Target: glyoxalase/fosfomycin resistance/dioxygenase domain-containing protein.

Target sequence: MEFMIQLYVSNAEEAIALYKEAFDAELKCIDYTPERTVLHSEIEAYGQKIAIATAEDTPVTGTVFQIDVKMKKEEDVRRAYEILKEDSVVNVPLGPCFFSPCMVDFVDKFKVRWCLFVI

Starting antibody Fv, numbered sequentially along each chain: VH: EVQLVESGGGLVQPGGSLRLSCAASGFTFSRYFMHWVRQAPGKGLEWVAYILVADGYAYYADSVKGRFTISADTSKNTAYLQMNSLRAEDTAVYYCARRPWSIRNRGLDYWGQGTLVTVSS VL: DIQMTQSPSSLSASVGDRVTITCRASQSIDNDLAWYQQKPGKAPKLLIYSASSLQSGVPSRFSGSRSGTDFTLTISSLQPEDFATYYCQQGDSNPWTFGQGTKVEIK

All structures and outcomes here come from computational prediction, and none has been measured.

The first design, H:Phe33→Tyr + L:Asp32→Gly, leaves predicted affinity about the same (H: and L: mark the antibody's heavy and light chains; target residues have no prefix). Tyrosine rests against Glu75 as phenylalanine does, while glycine gives up the salt bridge from L:Asp32 to Lys72. That bridge may be dispensable, unless the two substitutions offset each other. The starting sequence remains the baseline.

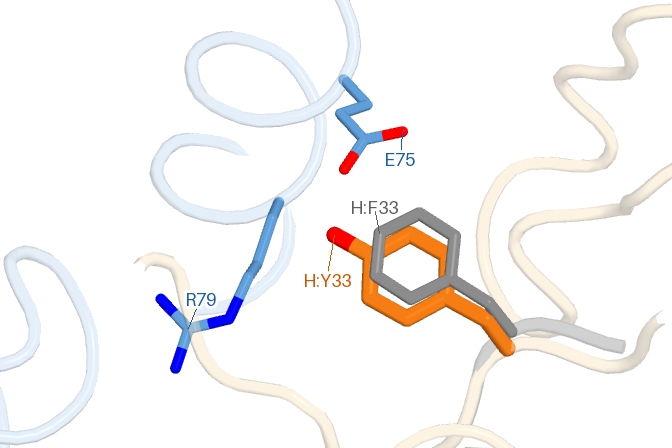
H:Phe33→Tyr beside Glu75 and Arg79, with the old side chain in gray, the new one in orange and target residues in blue. Throughout, dashed lines are the polar contacts of just the one model drawn; a bond that most other predictions lack is treated as absent in the text.

With H:Ser102→Met + H:Arg106→Leu, predicted affinity is essentially unchanged. Methionine trades the serine's hydrogen bond to Asp24 for glancing contact with Asp24 and Arg79. Leucine loses the arginine's salt bridges to Glu75 and Asp76, but also removes a positive charge from beside Lys73, so loss and relief may roughly cancel. Neither substitution is kept.

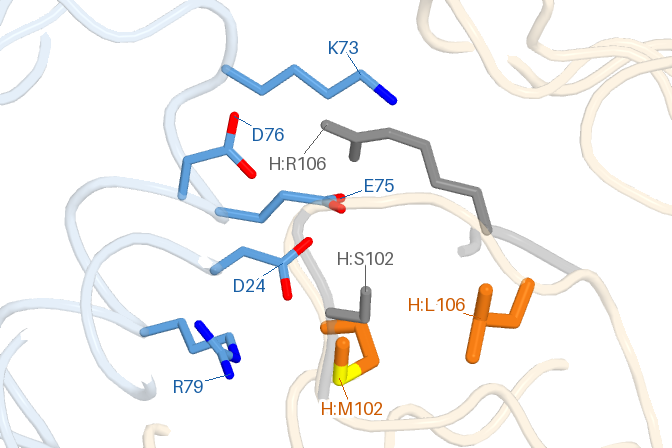
H:Ser102→Met + H:Arg106→Leu, with Asp24, Lys73, Glu75, Asp76 and Arg79 of the target.

H:Ser102→Arg + H:Arg104→Lys is predicted to bind more tightly and becomes the baseline. In CDR-H3, H:Arg102 lies against Asp24 and forms a salt bridge where serine offers a hydrogen bond. H:Lys104 keeps a backbone hydrogen bond to Asp24 but sheds the arginine's other contacts there. The charge pairing thus moves along the loop, perhaps to a better placed position, though the gain belongs to the pair.

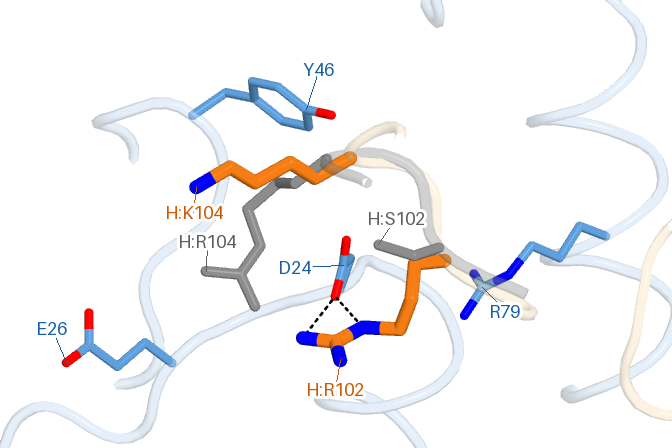
H:Ser102→Arg + H:Arg104→Lys near target residues Asp24, Glu26, Tyr46 and Arg79.

For H:Tyr50→Trp + L:Asp30→Phe, predicted affinity falls sharply. In the baseline, H:Tyr50 of CDR-H2 hydrogen bonds to Glu75, and L:Asp30 only grazes Lys72. The variant cannot be placed reliably on the target, so its contacts are unknown. Exchanging the tyrosine's hydroxyl and ring for a bulkier indole is a plausible cause, but the light-chain change may contribute. The baseline stands.

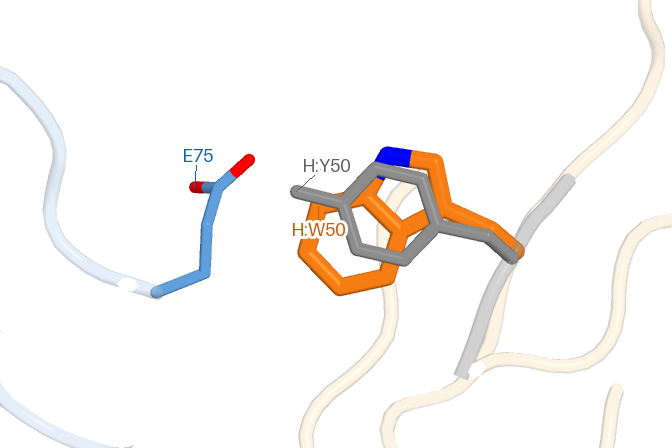
H:Tyr50→Trp next to the target's Glu75.

H:Arg99→Gln + H:Ile103→Met is computed to be strongly unfavorable and is dropped. H:Arg99 normally forms a salt bridge with Glu75, which neutral glutamine cannot reproduce. H:Ile103 nestles among Phe23, Asp24, Tyr46, Asp76 and Arg79, with a backbone hydrogen bond to Asp24. No dependable complex emerges, leaving the lost charge and the altered side-chain shape as possible explanations.

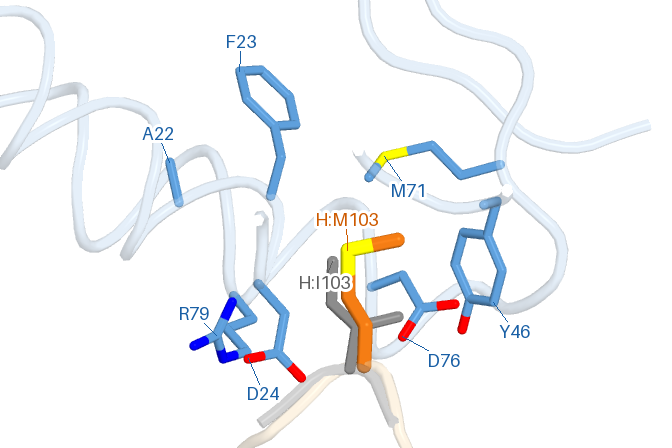
H:Ile103→Met among target residues Ala22, Phe23, Asp24, Tyr46, Met71, Asp76 and Arg79.

The design carrying H:Phe33→His + H:Tyr57→Pro is predicted to bind far more weakly. The original rings lie against a target helix, H:Phe33 on Glu75 and H:Tyr57 on Glu74 and Arg78. Histidine is smaller and more polar, while proline removes the aromatic surface and may distort CDR-H2. These are inferences, since the new binding geometry is uncertain. Both original residues stay.

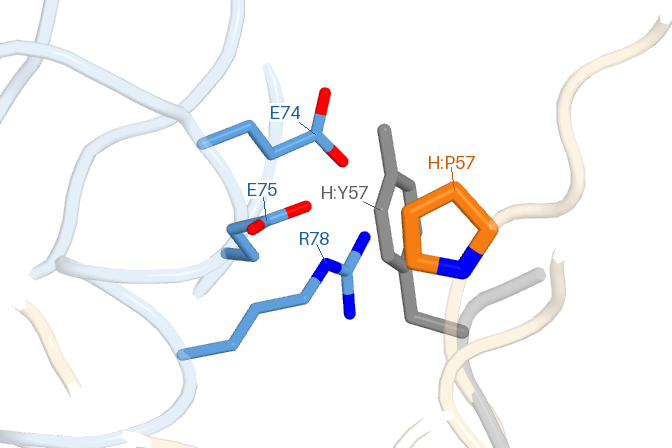
H:Tyr57→Pro alongside Glu74, Glu75 and Arg78 of the target.

With H:Leu52→Met + H:Trp101→Leu, predicted affinity rises. Methionine keeps the contact with Arg78 and also reaches Glu82. H:Leu101 still leans on Arg79 and Glu82, though in this model it lacks the tryptophan's Ile83 contact and backbone hydrogen bond to Arg79. Nearby, H:Arg102 stops packing against Asp24, settles on Glu21 and Ile83, and takes over the Glu21 salt bridge from H:Arg31. H:Asp55 is also no longer close to the like-charged Glu82. The benefit may come from this wider rearrangement, and both substitutions enter the baseline.

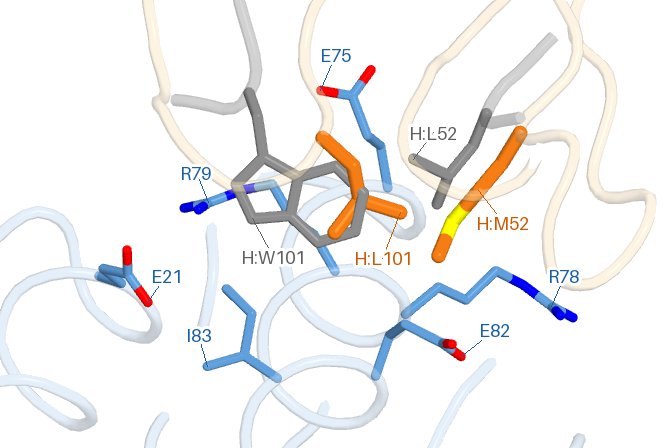
H:Leu52→Met + H:Trp101→Leu, with target residues Glu21, Glu75, Arg78, Arg79, Glu82 and Ile83.

After H:Arg99→Pro + L:Asp92→Ser, predicted affinity is much lower. The pair removes the charges behind the salt bridges from H:Arg99 to Glu75 and from L:Asp92 to Lys72, and proline may also reshape the base of CDR-H3. The prediction yields no trustworthy arrangement of the partners, and the two effects cannot be separated. The baseline is unchanged.

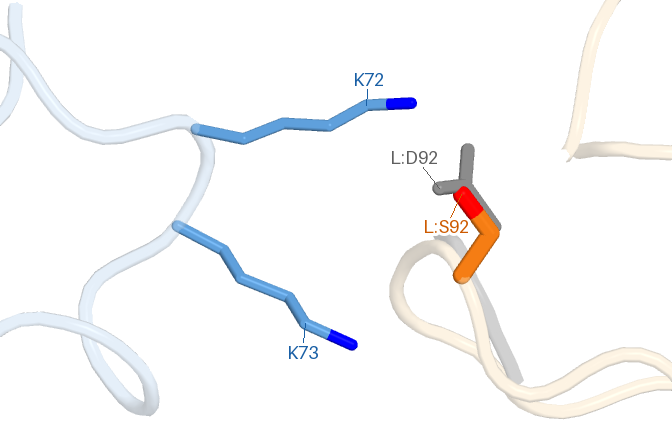
L:Asp92→Ser, laid onto the baseline's pose, near the target's Lys72 and Lys73.

H:Tyr57→Gln + L:Asp92→Ile is predicted to bind much more weakly and is set aside. H:Tyr57 spans Glu74, Glu75 and Arg78 in the baseline, a surface that flexible glutamine would probably cover less well. L:Asp92 pairs with Lys72 and has a backbone hydrogen bond to Lys73. Isoleucine might keep the latter but cannot supply the charge, and the modelled complex is too uncertain to show what survives.

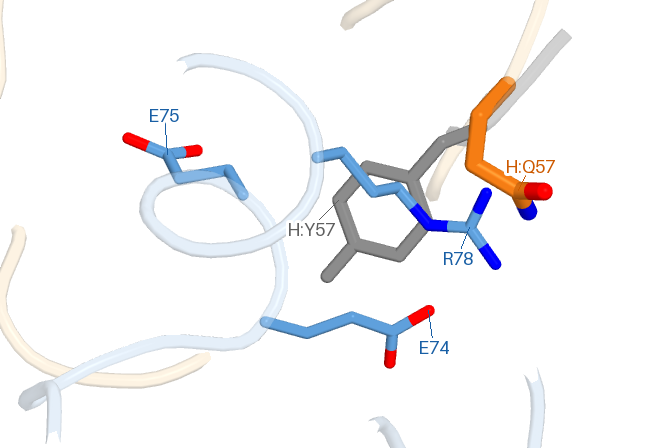
H:Tyr57→Gln beside target residues Glu74, Glu75 and Arg78.

Combining H:Asp55→Phe + L:Ser93→Gln is computed to be highly unfavorable. H:Asp55 forms a salt bridge with Arg78, whereas L:Ser93 merely brushes Lys72 and Lys73. Replacing a small acid with a large nonpolar ring therefore looks like the likelier cause, although there is no reliable structure of the variant to check this against. Neither substitution carries forward.

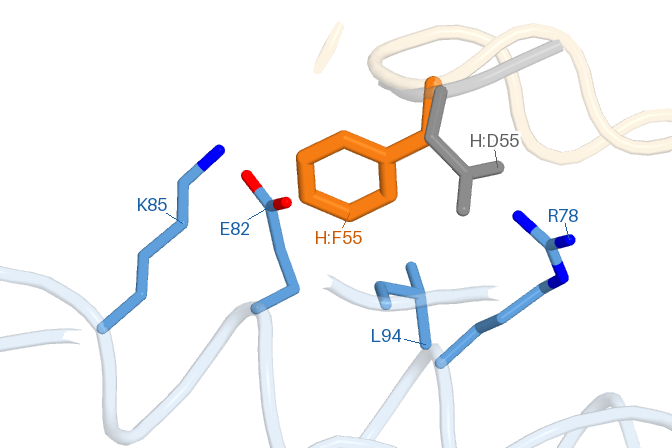
H:Asp55→Phe, overlaid on the baseline's pose, with Arg78, Glu82, Lys85 and Leu94 of the target.

With the single substitution H:Asn105→Lys, predicted affinity is higher. Asparagine hardly reaches Asp24, but the longer, positively charged lysine forms a salt bridge with it. Here the gain can be assigned to one residue, and the likely reason is that this acidic target loop suits a basic partner. H:Lys105 joins the baseline.

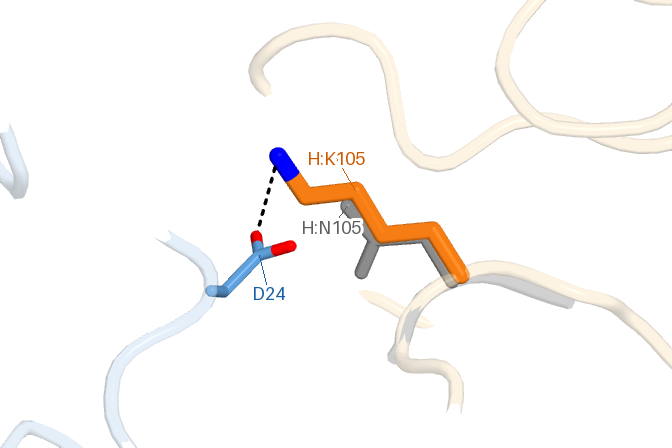
H:Asn105→Lys next to the target's Asp24.

For H:Lys105→His + L:Asp92→Phe, predicted affinity falls steeply. Histidine is shorter than lysine and mostly neutral, so it is unlikely to preserve the salt bridge to Asp24. Phenylalanine likewise cannot replace the aspartate's charge opposite Lys72. Where this variant would sit on the target is unresolved, and the baseline keeps both charged residues.

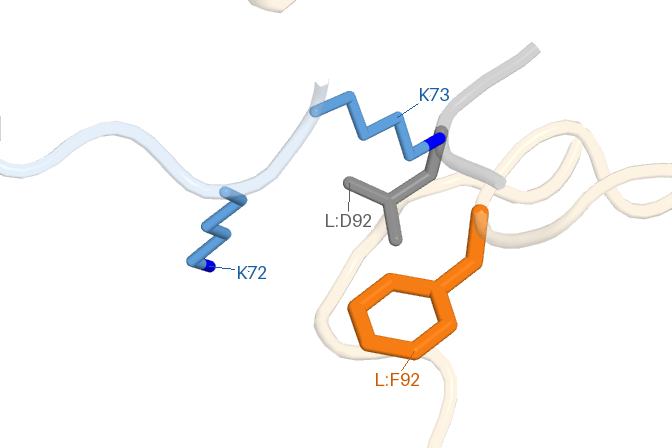
L:Asp92→Phe beside Lys72 and Lys73 of the target.

H:Lys104→Asp + L:Asp92→Lys is predicted to bind far more weakly and is discarded. In the current baseline, H:Lys104 lies against Asp24 and Arg79 and forms a salt bridge with Asp76. Aspartate retains the packing but loses the bridge and brings negative charge close to Asp24 and Glu75. L:Lys92 keeps the backbone hydrogen bond to Lys73, yet faces Lys72 with a like charge. Attraction appears to become repulsion at both sites.

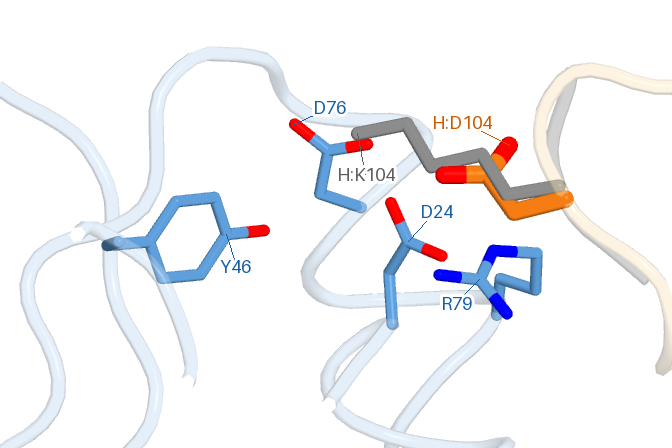
H:Lys104→Asp among target residues Asp24, Tyr46, Asp76 and Arg79.

With H:Leu101→Glu + H:Lys104→Asp, predicted affinity is far lower. In the baseline, H:Leu101 now contacts Arg79, Glu82 and Ile83 and has a backbone hydrogen bond to Arg79. Glutamate there would put an acid beside Glu82, while H:Asp104 would forfeit the bridge to Asp76. No well-defined complex is obtained, but a charge mismatch is a reasonable guess. The pair is not kept.

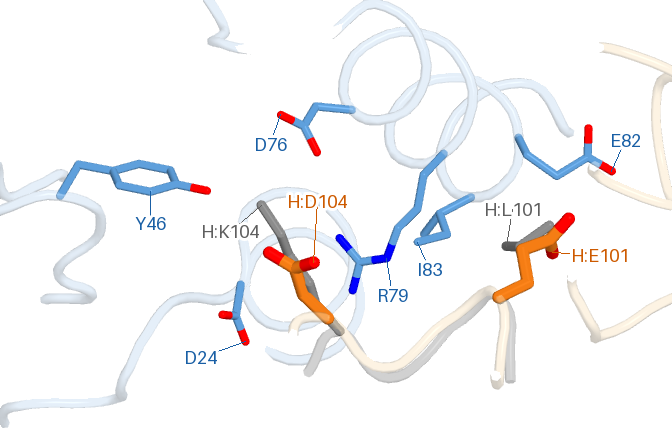
H:Leu101→Glu + H:Lys104→Asp, with the target's Asp24, Tyr46, Asp76, Arg79, Glu82 and Ile83.

H:Met52→Gln + H:Leu101→Tyr is computed to be very unfavorable, so the baseline holds. Both original side chains give nonpolar contact along the helix from Arg78 to Ile83, and both replacements add polar groups. Size alone is a poor explanation at position H:101, since earlier baselines accommodate tryptophan. Polarity may matter, but without a credible binding mode the contacts do not settle it.

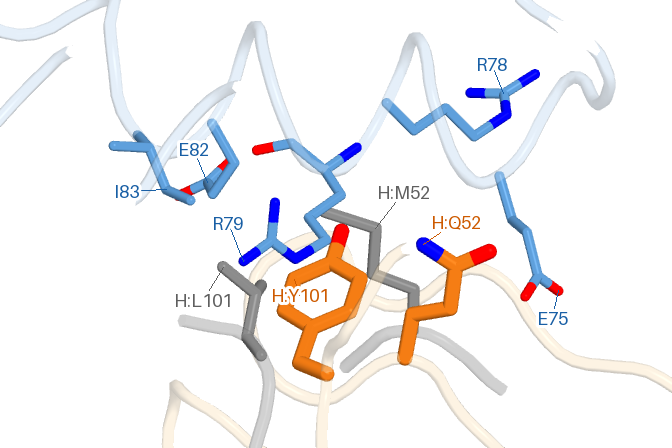
H:Met52→Gln + H:Leu101→Tyr near target residues Glu75, Arg78, Arg79, Glu82 and Ile83.

For H:Ala54→Asp + H:Arg102→Lys, predicted affinity falls. Aspartate touches Glu82 as alanine does, but now sets like charges side by side. Lysine keeps the packing and salt bridge with Glu21 while losing the arginine's contact with Ile83. New salt bridges, from H:Asp54 to Lys85 and from H:Arg31 to Glu82, apparently do not compensate, and neither substitution is adopted.

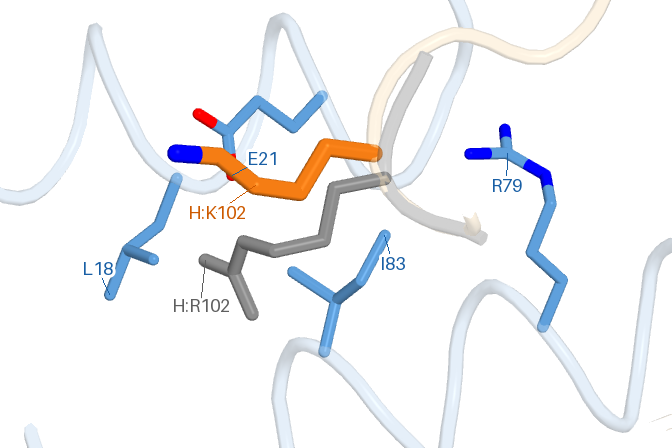
H:Arg102→Lys beside Leu18, Glu21, Arg79 and Ile83 of the target.

The best design overall carries H:Leu52→Met + H:Trp101→Leu + H:Ser102→Arg + H:Arg104→Lys + H:Asn105→Lys. Its predicted affinity is far higher than that of the starting antibody, and its interface is modelled with confidence.

Final sequence: VH: EVQLVESGGGLVQPGGSLRLSCAASGFTFSRYFMHWVRQAPGKGLEWVAYIMVADGYAYYADSVKGRFTISADTSKNTAYLQMNSLRAEDTAVYYCARRPLRIKKRGLDYWGQGTLVTVSS VL: DIQMTQSPSSLSASVGDRVTITCRASQSIDNDLAWYQQKPGKAPKLLIYSASSLQSGVPSRFSGSRSGTDFTLTISSLQPEDFATYYCQQGDSNPWTFGQGTKVEIK

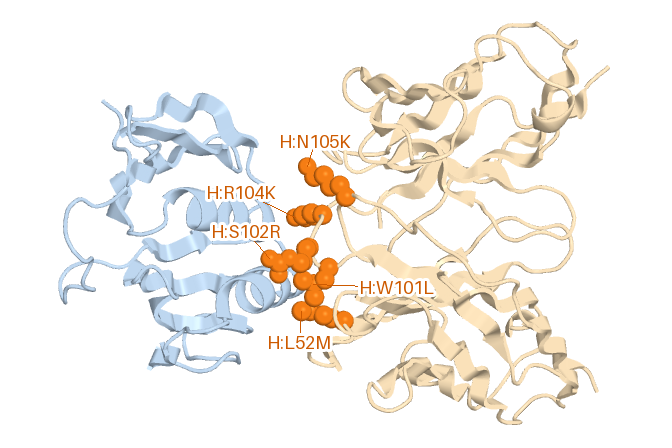
The whole final complex, with the target in pale blue, the antibody in pale orange and side chains that differ from the start as orange spheres.

Against this target, the predictions favor a binder that matches charge patch by patch. CDR-H3 should be basic, with H:Arg99 facing Glu75, H:Arg102 facing Glu21, H:Lys104 facing Asp76 and H:Lys105 facing Asp24. Acids belong opposite the target's basic residues, as with H:Asp55 at Arg78 and L:Asp92 at Lys72, while L:Gly91 and L:Asp92 hold Lys73 through backbone hydrogen bonds.

Along the helix from Glu74 to Ile83, the predictions favor aromatic and nonpolar side chains. H:Phe33 and H:Tyr57 supply rings near its start, where H:Tyr50 hydrogen bonds to Glu75, and H:Met52, H:Ala54 and H:Leu101 cover the stretch from Arg78 onward. Tyrosine seems tolerated at H:33, and the charges at L:32 and H:106 appear less important.

The predictions disfavor designs that put acids at H:54, H:101 or H:104, remove the charge at H:55, H:99, H:105 or L:92, replace the tyrosines at H:50 or H:57, or make H:52 and H:101 more polar together. Only the benefit of H:Lys105 is isolated by a single substitution, so the other preferences are inferred from paired changes and modelled contacts.